# Fitting an antibody to the loops of CsgB

How does an antibody grip a surface where greasy side chains sit among glycines, which offer little but backbone? This site on the curlin subunit CsgB from Alishewanella poses that problem. Its loops mix methionine, leucine and phenylalanine with polar peptide groups, and charged residues stand on the neighboring strands.

The target sequence: MGVAEVSANDASISLAQLLDRHGNSNALVILQRGTVNSADVTQSGLANVAELQQIGMLNEIALQQAGVGNQASVRQVGFGNQANLAQLGNANAISLEQWGGQSFDLTQIGNGIEISIVQY

The starting antibody Fv: VH: EVQLVQSGAEVKKPGESLKISCQAFGYTFTDYFIEWIRQMPGQGLEWIGLIYPLIGQINYNENFKGQATLSADKSSSTAYLQWSSLKASDTAMYFCARLPDDDYRGAAPDYWGQGTMVTVSS VL: DVVMTQTPLSLPVTPGEPASISCTSGQSLKDRRGDDLLHWYLQKPGQSPKLLIYKASNRASGVPDRFSGSGSGTDFTLKISRVEAEDVGVYFCSQFTRKSRTFGQGTKLEIK

Every structure here is a prediction, and each verdict on binding comes from scoring that modelled interface, not from a measurement. Antibody residues carry H: for the heavy chain or L: for the light chain and are numbered sequentially along each. Target residues have no prefix. Each mutant is built on the best design so far and compared with it.

## 1. H:D103S

In CDR-H3, H:D103 rests against T35 and hydrogen bonds to the backbone of V36. Serine ranks about the same, so the starting design stays. The shorter side chain only grazes G34 and T35, which suggests that the aspartate's contacts add little at this stage.

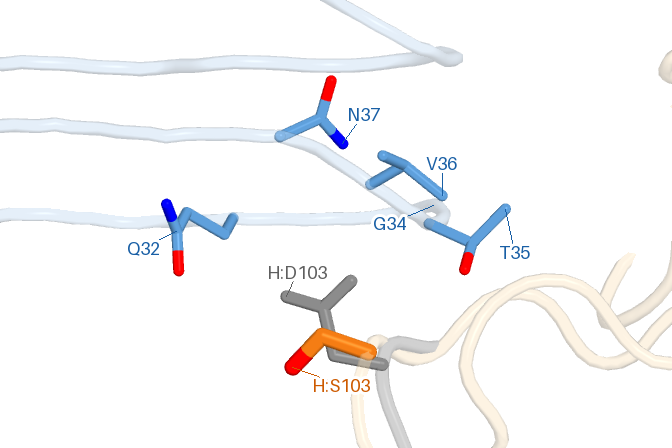
H:D103S beside target G34, T35 and V36, with the old side chain in gray, the new one in orange and the target in blue. Here and below, any dashes link polar atoms that lie close in one sampled model; only those that persist from model to model count as bonds in the text.

## 2. H:D101P

H:D101, also in CDR-H3, forms a salt bridge with R33 and a backbone-to-backbone hydrogen bond with G34. Proline leaves predicted binding essentially unchanged and is not kept. The backbone bond survives while the salt bridge goes, so the charge pair seems dispensable.

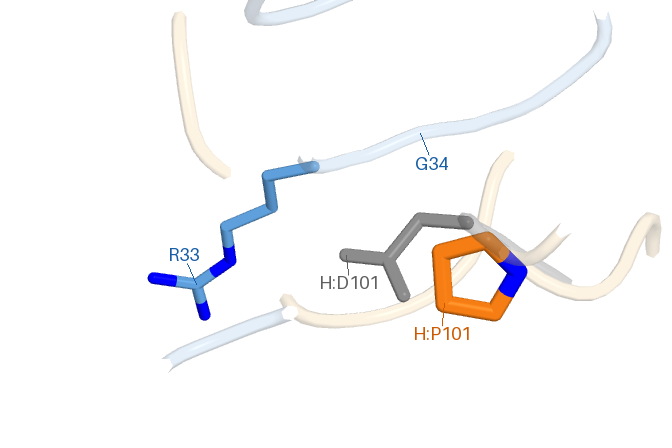
H:D101P next to target R33 and G34.

## 3. H:L99A

At the base of CDR-H3, H:L99 lies against M57. Alanine is predicted to weaken binding greatly and is discarded. The mutant cannot be placed reliably on the target. A lone methyl group is probably too small to cover the methionine.

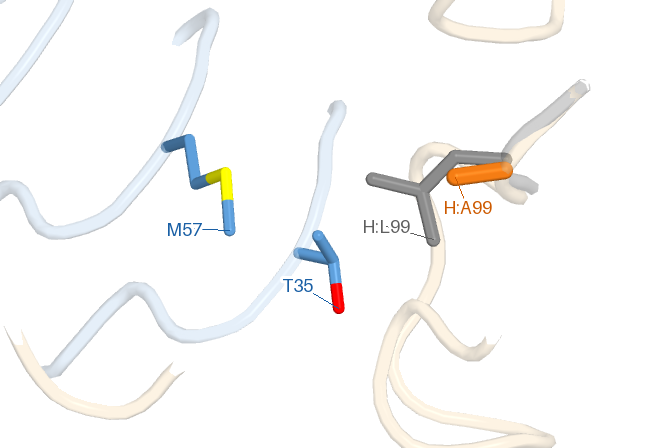
H:L99A, overlaid on the earlier design's pose, with target T35 and M57.

## 4. H:L54R

H:L54 in CDR-H2 leans on R33. The arginine mutant ranks better and becomes the best design so far.

Arginine itself only brushes target I55 and V77, but its neighbors shift. H:F33 and H:L50 now meet F79, and H:Y52 moves from G56 to G78, while H:F33 leaves G34 and H:I55 leaves target I55. The benefit likely comes from this reseating around F79 more than from any bond the arginine makes.

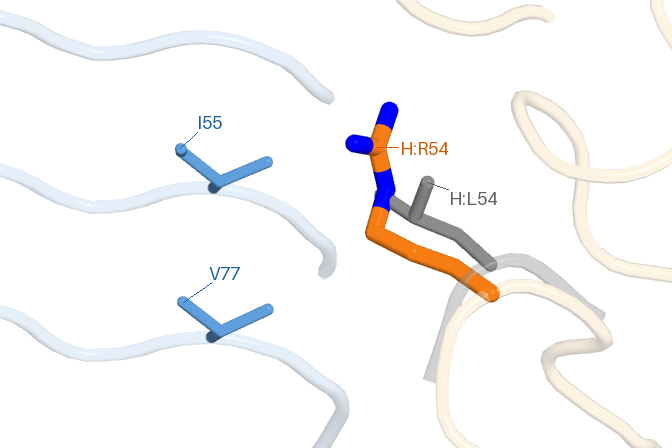
H:L54R near target I55 and V77, with the earlier binder overlaid on the mutant's pose.

## 5. H:D101K

H:D101 now touches the target through its backbone hydrogen bond with G34. Lysine is computed to be highly unfavorable and is dropped. There is no trustworthy pose to inspect. Since proline was tolerated earlier, losing the acid is an unlikely cause, and adding a positive charge near R33 is a more plausible one.

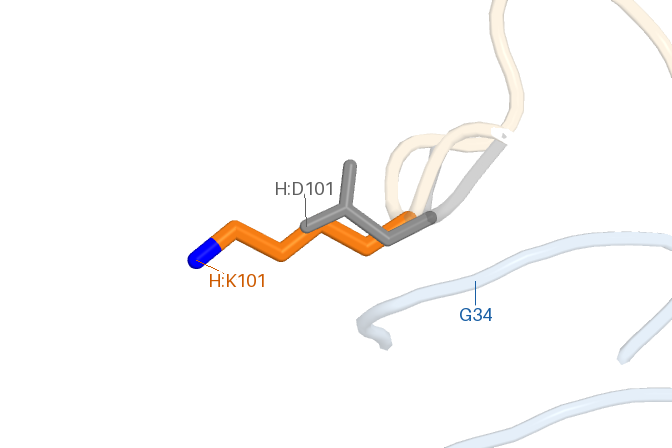
H:D101K alongside target G34.

## 6. H:A107D + L:R32K

The backbone of H:A107 in CDR-H3 hydrogen bonds to T35, while L:R32 in CDR-L1 touches S38 and forms a salt bridge with D40. Together the substitutions are expected to help, and both are carried forward.

H:D107 sits against V36, and L:K32 pairs with a different acid, E60. That pairing may suit the reseated antibody better, though the two effects cannot be separated.

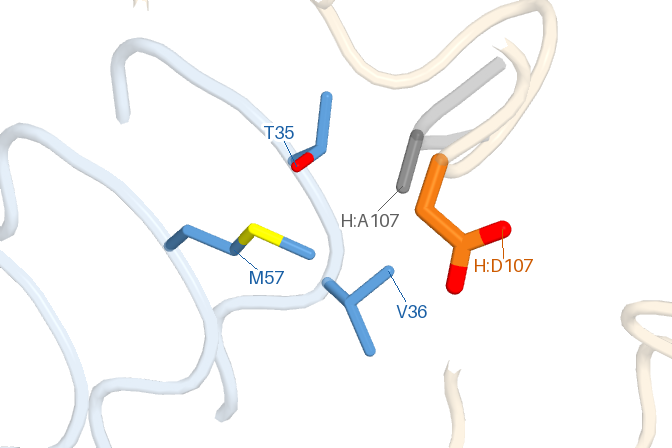
H:A107D with target T35, V36 and M57.

## 7. H:R54L + H:D107I

H:R54 skims target I55 and V77, and H:D107 contacts V36. This mutant is far inferior by the score, so both residues stay as they were.

Leucine makes the same faint contacts as arginine, while H:I107 reaches V36, M57 and L58. The light chain gains contacts too, so the interface offers no clear explanation. Undoing the earlier favorable H:L54R probably contributes, and the isoleucine's share is unknown.

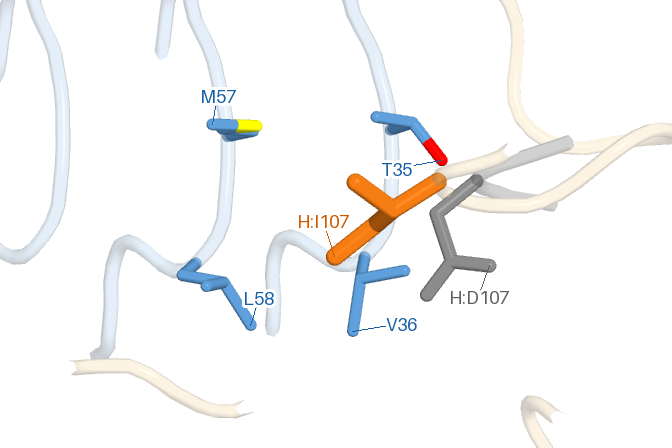
H:D107I among target T35, V36, M57 and L58.

## 8. H:I55M + H:D102G

H:I55 in CDR-H2 nestles against V77 and W99, and H:D102 in CDR-H3 is at the edge of contact with G34 and T35. The pair ranks much worse and is set aside.

Methionine keeps the same partners, and glycine makes a backbone hydrogen bond with G34. However, H:D103 loses its own backbone bond to G34, and H:D107 leaves V36. Glycine may loosen the loop, or flexible methionine may fit less snugly than isoleucine.

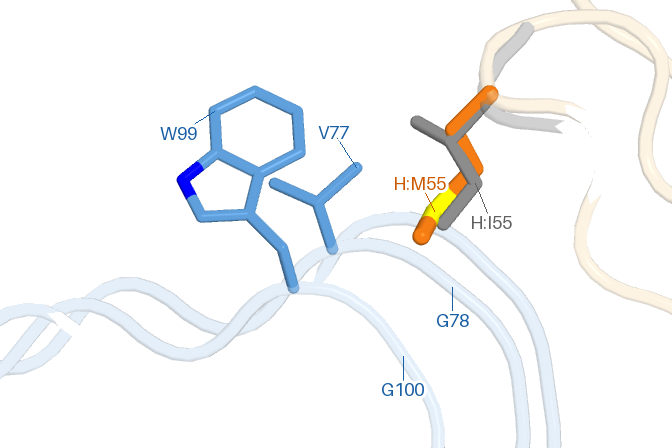
H:I55M facing target V77, G78, W99 and G100.

## 9. H:L99I + L:F96L

H:L99 touches M57, and L:F96 in CDR-L3 covers M57, L58 and F79. The combination is predicted to strengthen binding and becomes the best design so far.

Both new residues keep those partners. Nearby, L:R98 gains a salt bridge with E60 and contact with G80, and H:Y52 regains G56, although L:K99 leaves F79 and H:D103 loses its backbone bond to G34. Reshaping the hydrophobic center perhaps lets CDR-L3 settle more comfortably, but neither substitution can be credited alone.

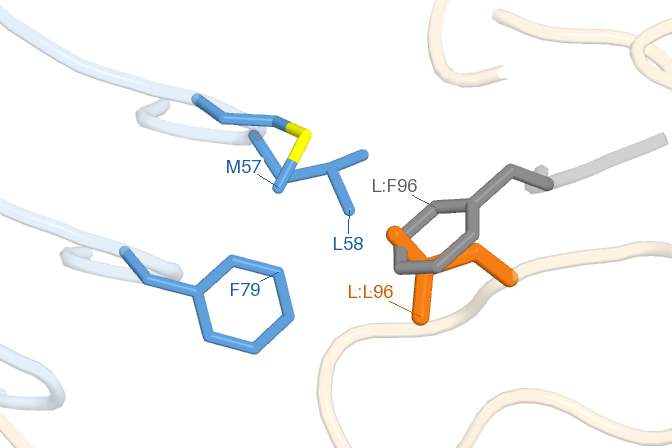
L:F96L against target M57, L58 and F79.

## 10. H:Q57H + L:L96I

H:Q57 in CDR-H2 hydrogen bonds to the backbone of F79 and lies along F79 and G100. L:L96 contacts M57, L58 and F79. These changes are expected to hurt, and neither is retained.

Histidine touches G78, F79 and G100 but lacks the hydrogen bond. Isoleucine keeps leucine's partners, while L:R98 loses its salt bridge with E60. The missing polar bonds could account for the decline, as could the altered branching at L:96.

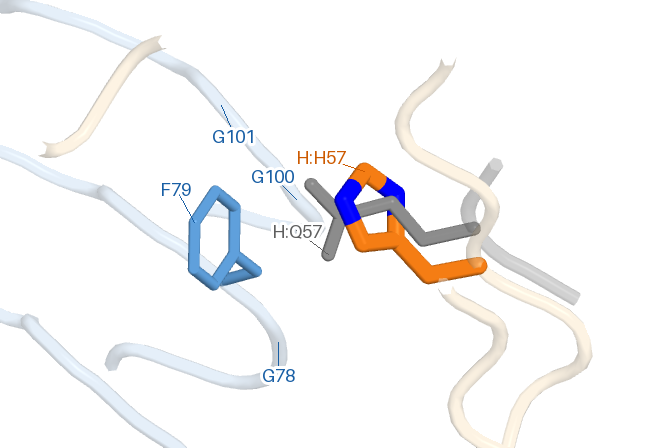
H:Q57H near target G78, F79, G100 and G101.

## 11. H:I55W + L:R98K

H:I55 rests on V77 and W99, while L:R98 pairs with E60 and touches G80 and Q82. The mutant ranks worse and is left behind.

Tryptophan adds target I55 to its partners as H:R54 loses that contact. Lysine stays on G80 and hydrogen bonds to Q82, but no longer bridges to E60. The bulky ring may displace its neighbor, and lysine's shorter reach may also matter.

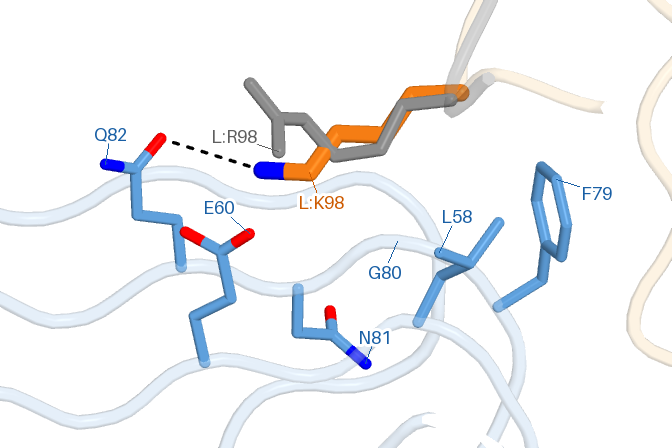
L:R98K with nearby target residues including E60, G80 and Q82.

## 12. H:F33T + H:R105Y

H:F33 in CDR-H1 spans G56, M57, G78 and F79, whereas H:R105 in CDR-H3 has no consistent partner. The result is computed to be strongly unfavorable, and the best design so far stands.

Threonine reaches only M57, and tyrosine finds no lasting contact. H:D103 and H:G106 also lose their hydrogen bonds to T35. Removing the phenyl ring is the likelier cause, since glycines let a flat ring lie close to the backbone, but an indirect effect of tyrosine on CDR-H3 remains possible.

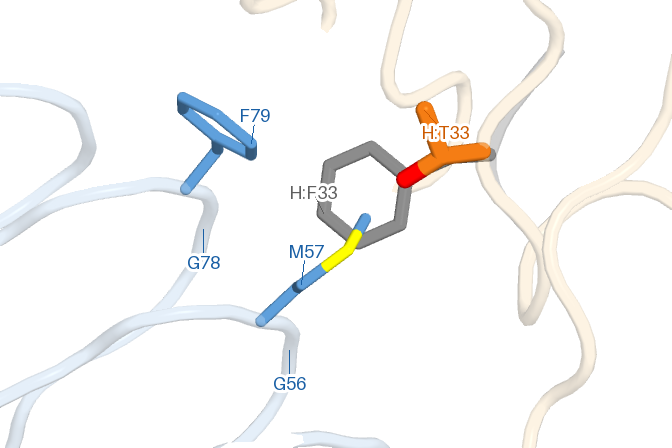
H:F33T opposite target G56, M57, G78 and F79.

## 13. H:F33P + H:D103P

H:F33 bridges the loops bearing M57 and F79, and H:D103 hydrogen bonds to T35 and the backbone of V36. Predicted binding weakens sharply with the two prolines, which are rejected.

H:P33 touches only M57, and H:P103 meets G34 without the aspartate's hydrogen bonds. H:N59 also slips off F79, and L:L96 off M57. The missing ring is again a suspect, though proline's backbone constraints may add to the cost.

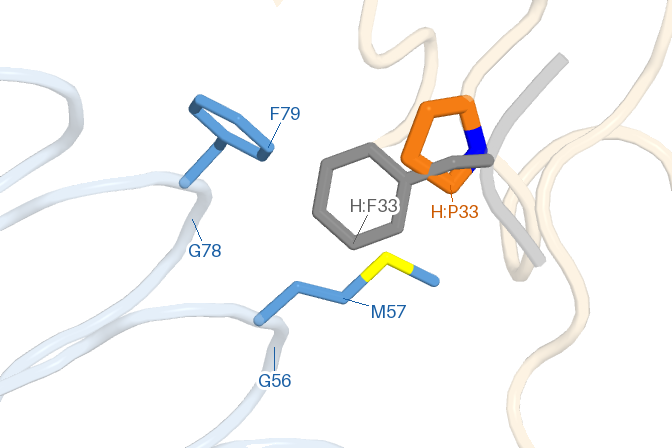
H:F33P with target G56, M57, G78 and F79.

## 14. L:D31E + L:T97I

L:D31 in CDR-L1 just reaches V36, and L:T97 in CDR-L3 grazes L58 and F79. The ranking hardly moves, so the substitutions are not adopted.

Glutamate has no stable contact, and isoleucine only brushes L58. L:R98 lets go of E60 and G80, and L:L96 of L58, while L:K99 picks up F79 and G80. These shifts may offset each other, and they suggest that the L:R98 salt bridge is not essential.

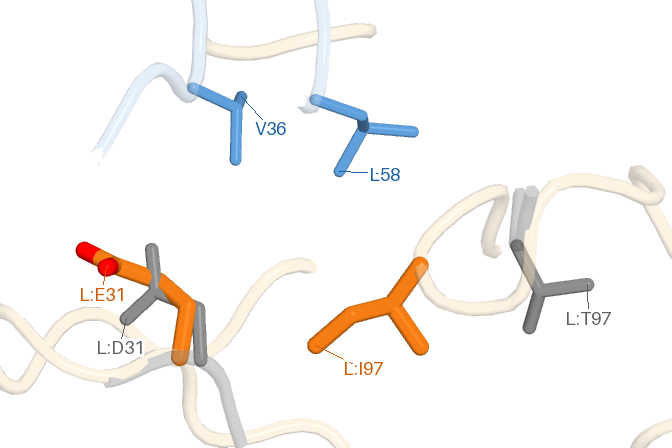
L:D31E + L:T97I near target V36 and L58.

## 15. H:I55L

H:I55 sits against V77 and W99. Its isomer leucine is inferior by the score, so isoleucine stays.

Leucine touches the same residues. Farther off, L:R98 trades its E60 salt bridge for a hydrogen bond to the G80 backbone, and the H:D102 backbone bonds to T35. Those contacts do not clearly explain the drop. A preference for isoleucine's beta-branched shape would fit this result and the methionine and tryptophan mutants.

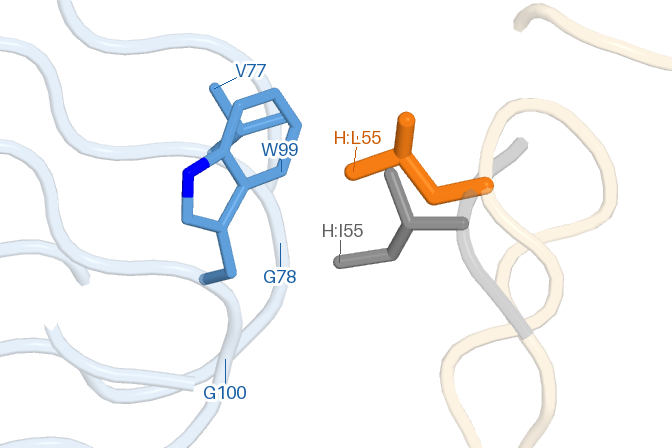
H:I55L beside target V77, G78, W99 and G100.

## What this target wants

The best design overall comes from mutant 9 and carries H:L54R + H:L99I + H:A107D + L:R32K + L:F96L. It ranks far better than the start, and its interface is predicted with confidence.

Its sequence: VH: EVQLVQSGAEVKKPGESLKISCQAFGYTFTDYFIEWIRQMPGQGLEWIGLIYPRIGQINYNENFKGQATLSADKSSSTAYLQWSSLKASDTAMYFCARIPDDDYRGDAPDYWGQGTMVTVSS VL: DVVMTQTPLSLPVTPGEPASISCTSGQSLKDKRGDDLLHWYLQKPGQSPKLLIYKASNRASGVPDRFSGSGSGTDFTLKISRVEAEDVGVYFCSQLTRKSRTFGQGTKLEIK

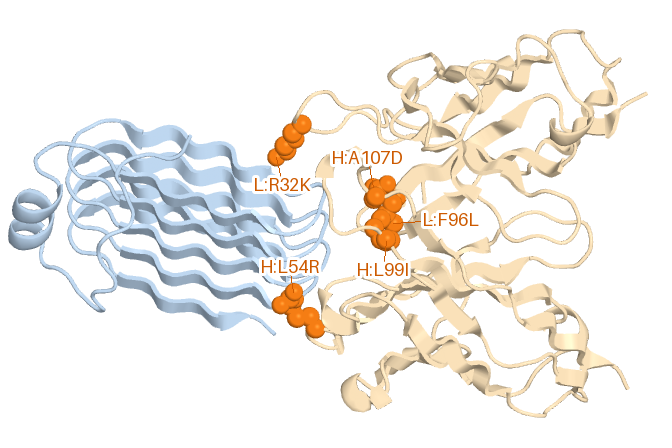
The whole final complex, with the target in pale blue, the antibody in pale orange and side chains that differ from the start as orange spheres.

The predictions favor a well-fitted hydrophobic center around M57 and F79. That means an aromatic ring at H:33 lying across G56 and G78, a substantial aliphatic side chain at H:99 and leucine at L:96, supported by H:L50 and H:Y52. Beside it, V77 and W99 are best matched by isoleucine at H:55.

Around the rim, the favored design bonds to exposed backbone, with H:Q57 reaching F79, H:D101 reaching G34 and H:D103 reaching V36, although each aspartate was replaceable in the starting design. The basic residues L:K32 and L:R98 face E60. Arginine is preferred to leucine at H:54 despite lying near R33, while aspartate at H:107 has support only from paired changes.

The predictions argue against alanine at H:99, lysine at H:101 and leucine at H:55 and, less directly, against removing the H:33 ring. Mutants that added hydrophobic bulk at H:55 or H:107 made new contacts yet ranked worse, so shape appears to be a better guide here than the amount of contact.